Antibody Fv variants against a winged-helix domain of elongation factor SelB

Target, the SelB fourth winged-helix domain-containing protein of a Solirubrobacterales bacterium: MRVDEGIVFAAESYRDMVERVVAHLKERETVTLAQVRDILGTSRRYAQALLEHMDQQRITRRVGDERVLRRR

Starting Fv: VH: QVQLQESGGGLVQPRGSLKLSCAASGFTLSSAPMNWVRQAPGKGLEWVARIFDSDIIEATYYADSVRDRFTISRDDSQSMLYLQMNNLKTEDTGIYYCVREYFFPQKDYWGQGTTLTVSS VL: DIQLTQSPSSLAVSAGEKVTMNCKSSQNLLFTPNGKAYLAWYRQKPGQSPKLLIYWESTRESGVPDRFTGSGSGTDFTLTISSVQAEDLAVYYCKQDSPPSTFGGGTKLEIK

The predicted pose of the binder on its target:
Amino acid sequence: MRVDEGIVFAAESYRDMVERVVAHLKERETVTLAQVRDILGTSRRYAQALLEHMDQQRITRRVGDERVLRRR
Amino acid sequence: QVQLQESGGGLVQPRGSLKLSCAASGFTLSSAPMNWVRQAPGKGLEWVARIFDSDIIEATYYADSVRDRFTISRDDSQSMLYLQMNNLKTEDTGIYYCVREYFFPQKDYWGQGTTLTVSS
Amino acid sequence: DIQLTQSPSSLAVSAGEKVTMNCKSSQNLLFTPNGKAYLAWYRQKPGQSPKLLIYWESTRESGVPDRFTGSGSGTDFTLTISSVQAEDLAVYYCKQDSPPSTFGGGTKLEIK
């Protein structure tokens, strides 16, 4: 799986990362970039790229400084 | 606080069926991946099944040793996790733990287990 | 499936001694974005459910004493207890965290 800025994920790694962010959103309703960095243990650049990809895939949407799950 | 309580274990003959339950409290059951993990007497831990709806990937996964015989499910309104076990074998004997999977910053929670004995 | 092989299967030491136990994975567990492996260590004391000690190869779970240290190299992982205490009597399992998860066979630690 390739996302913006030359970042590449293996298919299993991508699914695992998305699943972790989705689990947080199902429990807490919102997520910040800083929380995604903590959830994945990764850089700001990497976390931002994942969130932007999730927005593009219509999994999440931005609400101010946070993301929420896109309603079905 | 998170609590997990398994029930429904017992003595079953080979090729029998049994349904295990896990009552969950202190969190929204659908928000976390849930697992069954078993431990045969005197043996190590064996992952059995996992359920989590992400809409991105398959909601359920099974160990090869139980595929097509066991079904994991949940009832979110009652906050109950289930394991339906069919065509039981003596090798299925053990303690079955209900496990909420670790996602940082949350930690794994394990129930106390319920015992299944499969013998003739 | 990813197989985990733990060694030794058992060991006995005196309180205060350092112990090292190993876990070897059939596949590289490195999660490139954070540079850590998707490997966890669990402790199961007699008569109790397993408890998480270490996740992401080397990160201690909250409340786990500093004497527990995890390390590794993508396929070869080590749990070290720097000064064993009587309450460390347990079986220790490694687990890889990608679905479907798998456990190692365990290392039984006994205290003389």

The site centred on a target helix running from Glu12 to Arg28. Heavy-chain loops covered Arg15, Glu19, Val22, Ala23 and Lys26 and reached Ile59, while light-chain CDR-L1 lay across Ser13, Asp16, Met17 and the neighbouring Leu40 to Thr42 segment. Binder residues carry the prefix H: or L: and are numbered sequentially along each chain, not by an antibody scheme; target residues have no prefix. All structures were computed models, and the binding outcomes drawn from them were predictions, not measurements.

Variant 1. The replacements were L:phenylalanine 31 to serine and L:proline 33 to valine. L:Phe31 had packed against Ser13 and Met17; L:Pro33 had touched Phe9, Met17 and Tyr46, with a backbone hydrogen bond to Thr42. The pair was predicted to weaken binding relative to the starting design. No reliable pose emerged, but removing both rings plausibly loosened the fit around Met17.

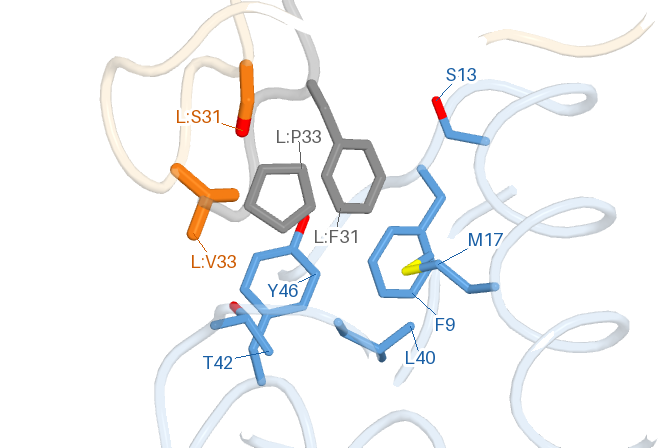
L:Phe31 to serine and L:Pro33 to valine, overlaid on the earlier pose near Ser13, Met17 and Tyr46, with old side chains gray, new ones orange and target residues blue. These views use one predicted model apiece and draw its polar contacts as dashes; only those that persist from model to model count as bonds in the text.

Variant 2. H:phenylalanine 52 to leucine was combined with H:isoleucine 57 to valine. The phenylalanine had rested on Glu19, Val22 and Ala23, and the isoleucine on Arg15. The result was a predicted loss. The complex could not be modelled with confidence, though both smaller side chains may have covered less of the helix.

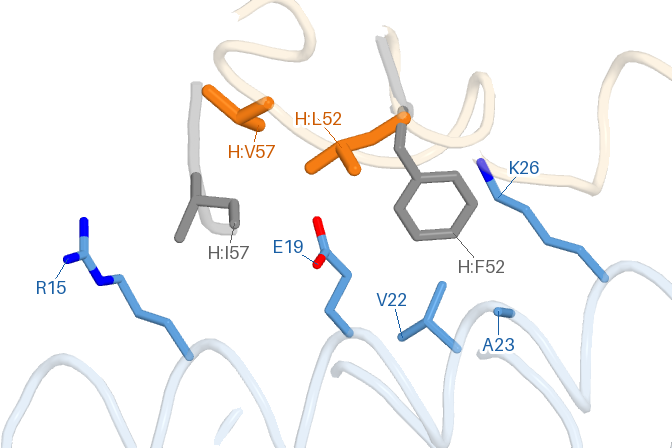
H:Phe52 to leucine and H:Ile57 to valine, overlaid on the earlier pose beside Arg15, Glu19, Val22 and Ala23.

Variant 3. H:serine 30, which only grazed Lys26, was changed to glutamine, and L:proline 33, seated among Phe9, Met17, Thr42 and Tyr46, to methionine. Binding was predicted to weaken. The binder's placement was uncertain; methionine, though nonpolar, may have failed to hold the loop as proline's ring did.

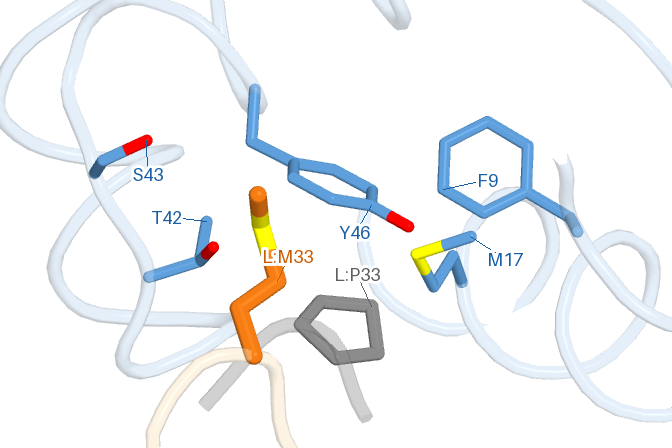
L:Pro33 to methionine, overlaid on the earlier pose near Phe9, Met17, Thr42 and Tyr46.

Variant 4. The sole replacement was L:serine 98 to arginine, at a CDR-L3 position with no persistent target contact. It was predicted to strengthen binding and became the running best. L:Arg98 packed against Glu12 and formed a salt bridge with it, while L:Trp56 lost contact with Gly41. The long, positive side chain probably helped by reaching an acid that serine could not.

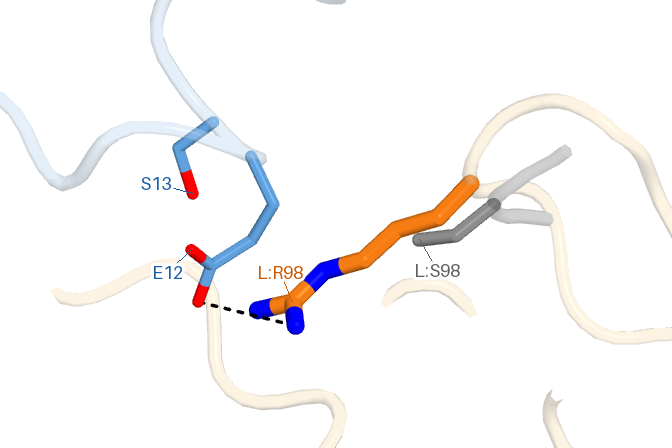
L:Ser98 to arginine, with Glu12 and Ser13.

Variant 5. This variant changed H:phenylalanine 52 to tyrosine and H:isoleucine 56 to valine. The former had contacted Glu19, Val22, Ala23 and Lys26, the latter Val18 and Ile59. A large predicted loss followed. No dependable pose was obtained. The added hydroxyl may have fitted poorly against the helix, although the effect of the valine could not be separated.

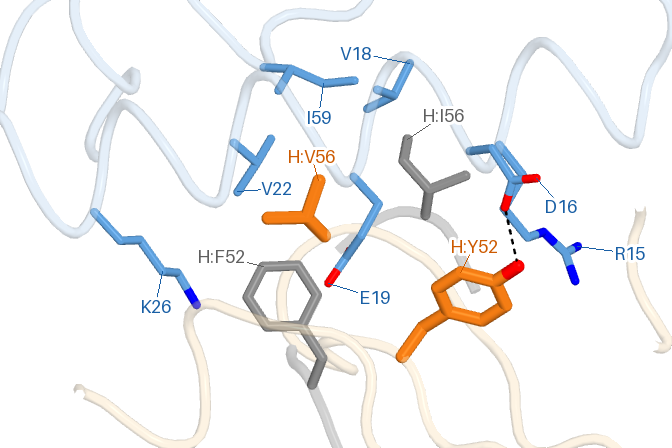
H:Phe52 to tyrosine and H:Ile56 to valine, with Val18, Glu19, Val22, Lys26 and Ile59.

Variant 6. L:phenylalanine 31 to glutamine was paired with L:arginine 98 to serine. L:Phe31 had packed on Ser13, Met17 and Leu40, and L:Arg98 had paired with Glu12. Together they were predicted to weaken binding greatly. The model gave no clear pose, but the variant both undid the previous gain and put a polar amide where it probably suited Met17 and Leu40 poorly.

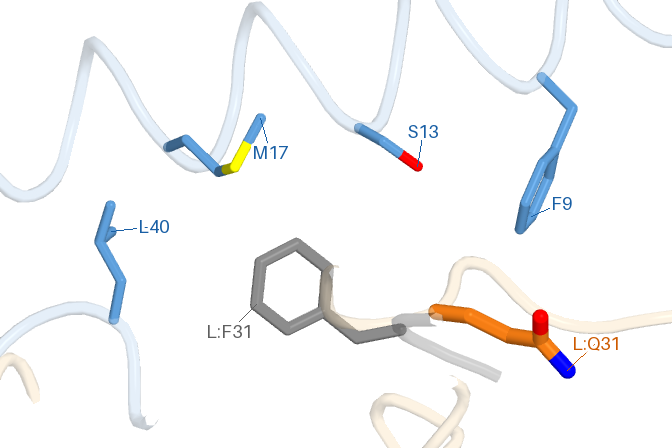
L:Phe31 to glutamine, with Phe9, Ser13, Met17 and Leu40.

Variant 7. The replacements were H:aspartate 55 to tryptophan and L:proline 99 to leucine. The aspartate had made no lasting contact, and the proline had only brushed Asp16 and Glu19. This was a predicted gain, and both were carried forward. H:Trp55 packed against Ile59, Arg70 and Arg72, and L:Leu99 against Arg15. Each probably added buried surface, since arginine offers a nonpolar stem as well as a charge. Elsewhere, H:Phe104 lost Ile39, and H:Arg50 came near the like-charged Arg15.

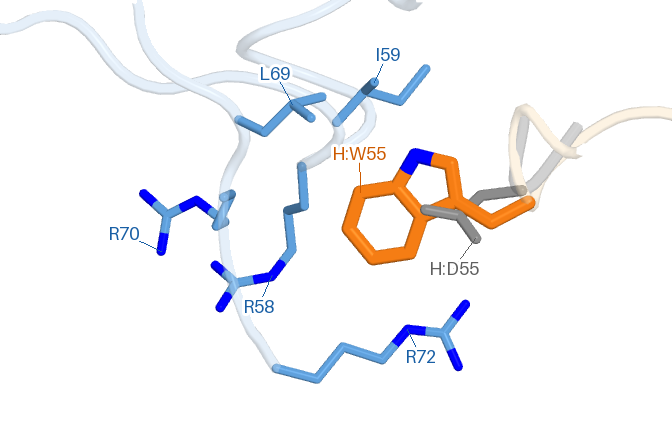
H:Asp55 to tryptophan, with Ile59, Arg70 and Arg72.

Variant 8. L:tyrosine 38, which packed on and hydrogen-bonded to Asp16, was changed to glutamine, and L:glutamate 61, which had no stable contact, to alanine. Binding was predicted to strengthen, making this the running best. L:Gln38 kept the hydrogen bond, and L:Ala61 remained clear of the target. H:Gln106 gained a hydrogen bond to Arg20, L:Leu30 gained a backbone one to Ser13, and H:Phe104 regained Ile39, whereas H:Thr28 and H:Ser31 lost their hydrogen bonds to Glu27. The replaced residues' own contacts did not explain the gain; the interface may have settled differently.

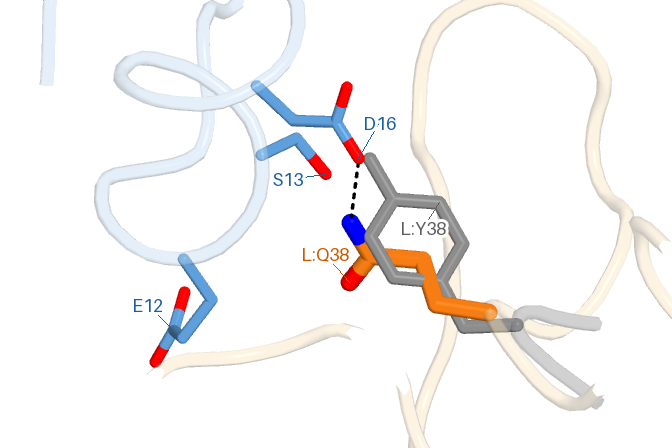
L:Tyr38 to glutamine, with Glu12, Ser13 and Asp16.

Variant 9. H:tryptophan 55 to aspartate accompanied L:leucine 99 to arginine. The tryptophan had by then packed on Lys26, Leu69 and Arg72, with a backbone hydrogen bond to Arg72, and the leucine on Arg15. The outcome was a predicted loss. H:Asp55 found no steady partner, and L:Leu30 and L:Thr32 lost backbone hydrogen bonds to Ser13. L:Arg99 formed a salt bridge with Glu19, which apparently did not make up for the lost contacts.

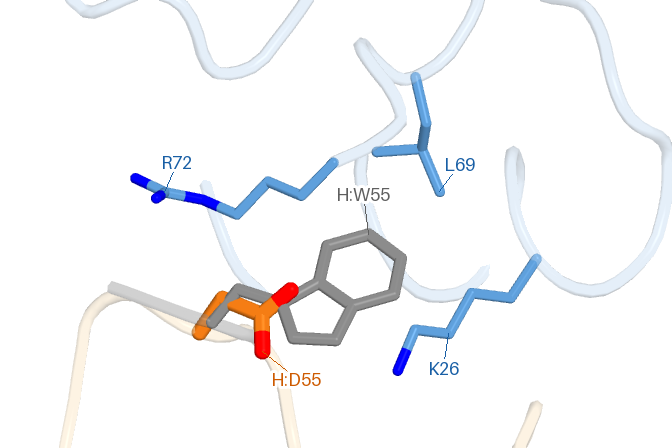
H:Trp55 to aspartate, with Lys26, Leu69 and Arg72.

Variant 10. H:phenylalanine 52 to leucine was tested with L:proline 33 to isoleucine. H:Phe52 had lain on Glu19, Val22, Ala23 and Lys26, and L:Pro33 on Met17, Thr42 and Tyr46. The combination was predicted to weaken binding sharply, and its pose was unresolved. Both new residues were hydrophobic, suggesting that shape mattered at one or both positions.

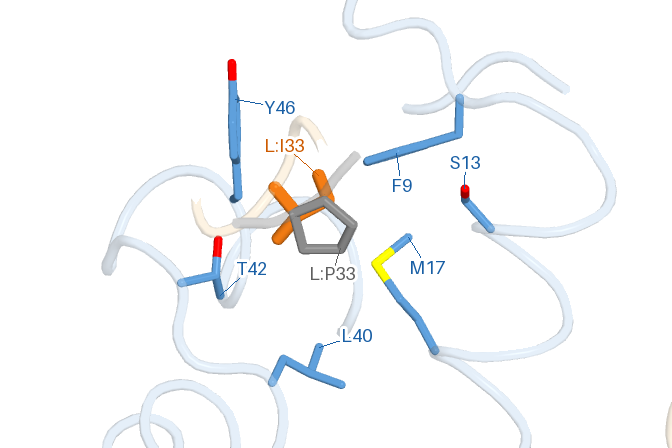
L:Pro33 to isoleucine, with Met17, Leu40, Thr42 and Tyr46.

Variant 11. The replacements were H:isoleucine 56 to proline and H:phenylalanine 104 to leucine. H:Ile56 had touched Ile59, and H:Phe104 had touched Asp38 and Ile39. A predicted gain made this the running best. Both new residues kept those partners. H:Ser54 gained packing on Val22 and H:Ile57 on Tyr14 and Glu19, while H:Trp55 lost Leu69 and its backbone bond to Arg72. Proline may have fixed CDR-H2 in a closer-fitting shape, though the leucine could also have contributed.

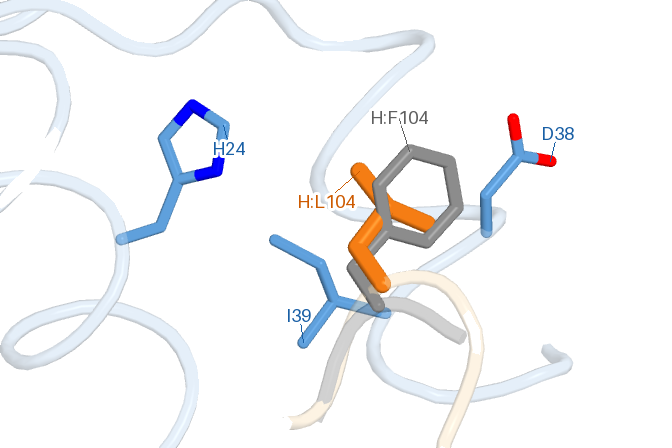
H:Phe104 to leucine, with His24, Asp38 and Ile39.

Variant 12. H:proline 33 to lysine was combined with H:isoleucine 57 to valine. This heavy-chain proline had only skimmed Ala23, whereas the isoleucine had contacted Tyr14, Arg15, Val18 and Glu19. The predicted loss was large. No trustworthy pose was available, but lysine may have crowded the helix, and valine may have been too short to span its partners.

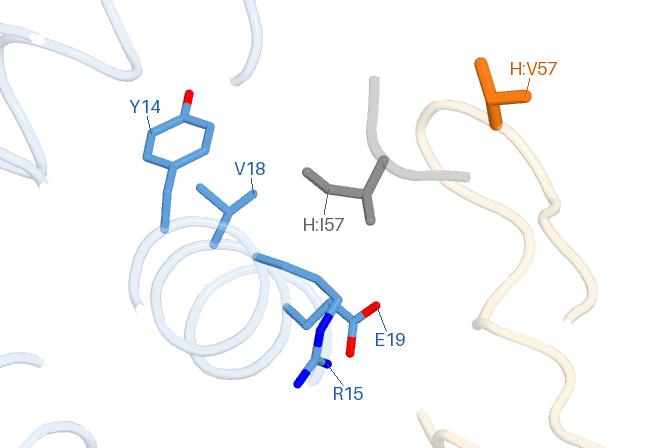
H:Ile57 to valine, overlaid on the earlier pose beside Tyr14, Arg15, Val18 and Glu19.

Variant 13. H:aspartate 53 and H:phenylalanine 103 were both changed to glycine. The first had made a backbone hydrogen bond to Lys26, and the second had packed on Arg20 and Ala23. Binding was predicted to weaken substantially, with no well-defined pose. The glycines removed the aromatic cover over Ala23 and probably made both loops more flexible.

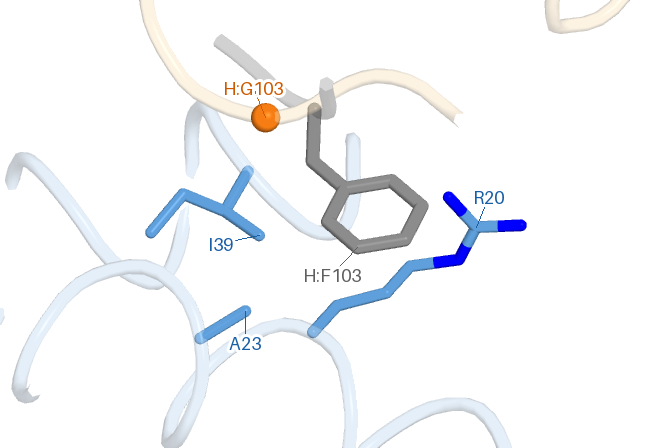
H:Phe103 to glycine, with Arg20, Ala23 and Ile39.

Variant 14. This variant carried L:threonine 32 to arginine and L:leucine 99 to glycine. L:Thr32 had hydrogen-bonded to Ser13 through backbone and side chain and packed on Tyr46; L:Leu99 had rested on Arg15. The result was a large predicted loss. The binder could not be placed reliably. Arginine may have been too bulky beside Ser13, and glycine offered Arg15 no side chain.

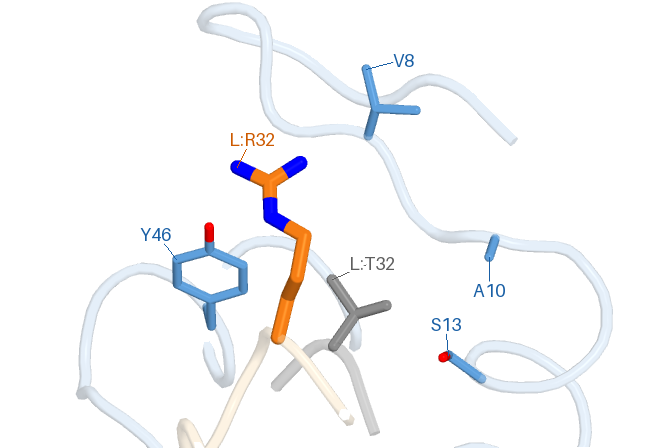
L:Thr32 to arginine, with Val8, Ala10, Ser13 and Tyr46.

Variant 15. L:arginine 98 to serine and L:leucine 99 to proline restored the starting CDR-L3. The arginine had packed on Glu12 and the leucine on Arg15. The reversion was predicted to weaken binding greatly. L:Ser98 made no sustained contact, and L:Pro99 only grazed Glu19. H:Ile57 also lost Tyr14, and H:Tyr102 its hydrogen bond to Arg28, suggesting that these CDR-L3 contacts had helped to seat the whole Fv.

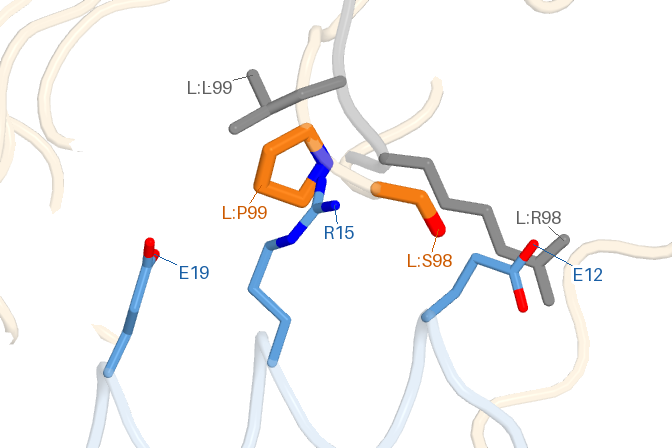
L:Arg98 to serine and L:Leu99 to proline, with Glu12, Arg15 and Glu19.

Variant 16. The replacements were L:proline 33 to methionine and L:asparagine 34 to glutamate. The proline had contacted Met17, Thr42 and Tyr46; the asparagine had packed on Gly41 and hydrogen-bonded to the Leu40 backbone. A large predicted loss resulted, and the pose was indeterminate. Besides the missing proline ring, a likely cause was that glutamate cannot donate a hydrogen bond to a backbone carbonyl.

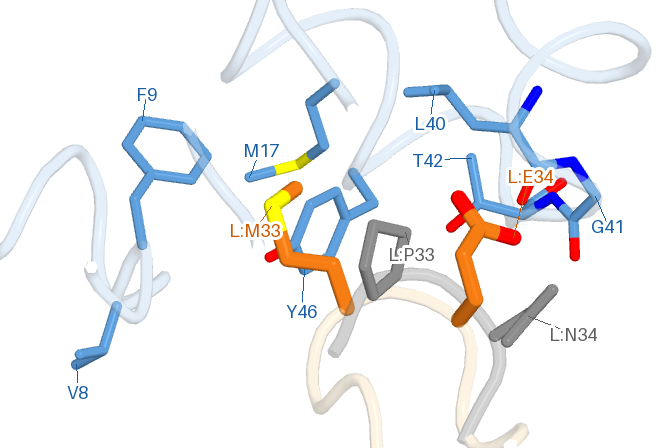
L:Pro33 to methionine and L:Asn34 to glutamate, overlaid on the earlier pose near Met17, Leu40, Gly41 and Thr42.

Variant 17. H:tryptophan 55 to arginine was paired with H:isoleucine 57 to leucine. H:Trp55 had packed on Ile59 and Arg72, and H:Ile57 on Tyr14, Arg15, Val18 and Glu19. Binding was predicted to weaken. H:Arg55 made only glancing contact with Ile59 and Arg72, perhaps repelled by the latter, and H:Leu57 kept all its partners but Glu19. H:Phe103 gained packing on Glu19, but the H:Arg100 salt bridge to Glu27 and the H:Tyr102 hydrogen bond to Arg28 were lost.

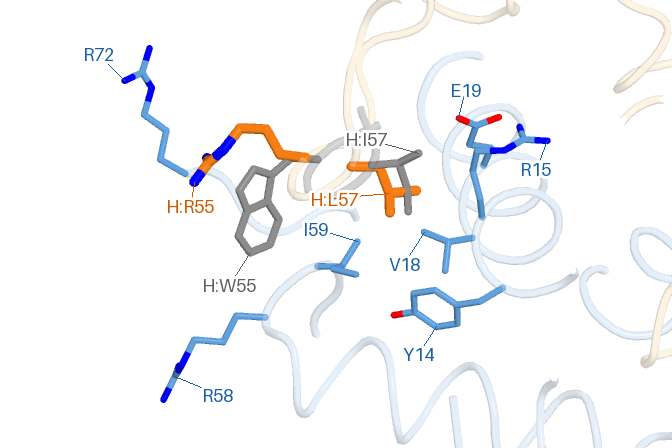
H:Trp55 to arginine and H:Ile57 to leucine, with Tyr14, Arg15, Val18, Glu19, Ile59 and Arg72.

The best design overall was variant 11, a large predicted gain over the start, with a confidently modelled interface. It carried the replacements H:Trp55, H:Pro56, H:Leu104, L:Gln38, L:Ala61, L:Arg98 and L:Leu99.

Final Fv: VH: QVQLQESGGGLVQPRGSLKLSCAASGFTLSSAPMNWVRQAPGKGLEWVARIFDSWPIEATYYADSVRDRFTISRDDSQSMLYLQMNNLKTEDTGIYYCVREYFLPQKDYWGQGTTLTVSS VL: DIQLTQSPSSLAVSAGEKVTMNCKSSQNLLFTPNGKAQLAWYRQKPGQSPKLLIYWESTRASGVPDRFTGSGSGTDFTLTISSVQAEDLAVYYCKQDRLPSTFGGGTKLEIK

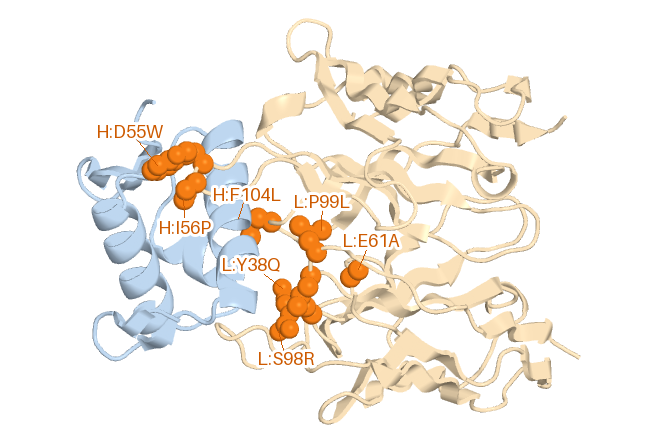
The final complex, with the target pale blue, the binder pale orange and side chains that differ from the start as orange spheres.

The predictions favored nonpolar packing along the target helix: H:Phe52 and H:Phe103 around Ala23, H:Ile57 on Val18, L:Leu99 on Arg15, and L:Phe31 and L:Pro33 at Met17. At the edges they favored a broad ring at H:55 and proline at H:56 against Ile59, and accepted leucine at H:104. Preferred polar partners were arginine at L:98 for Glu12, and hydrogen-bonding groups at L:32, L:34 and L:38 for Ser13, the Leu40 backbone and Asp16. H:Arg50 and H:Arg100 paired with Glu19 and Glu27, though neither was varied.

The predictions argued against charged residues at H:55, polar ones at L:31, glycine at contact positions, and even conservative replacements of H:Phe52, H:Ile57 or L:Pro33. Only L:Arg98 was tested alone, so the other preferences were inferred from paired replacements and modelled contacts.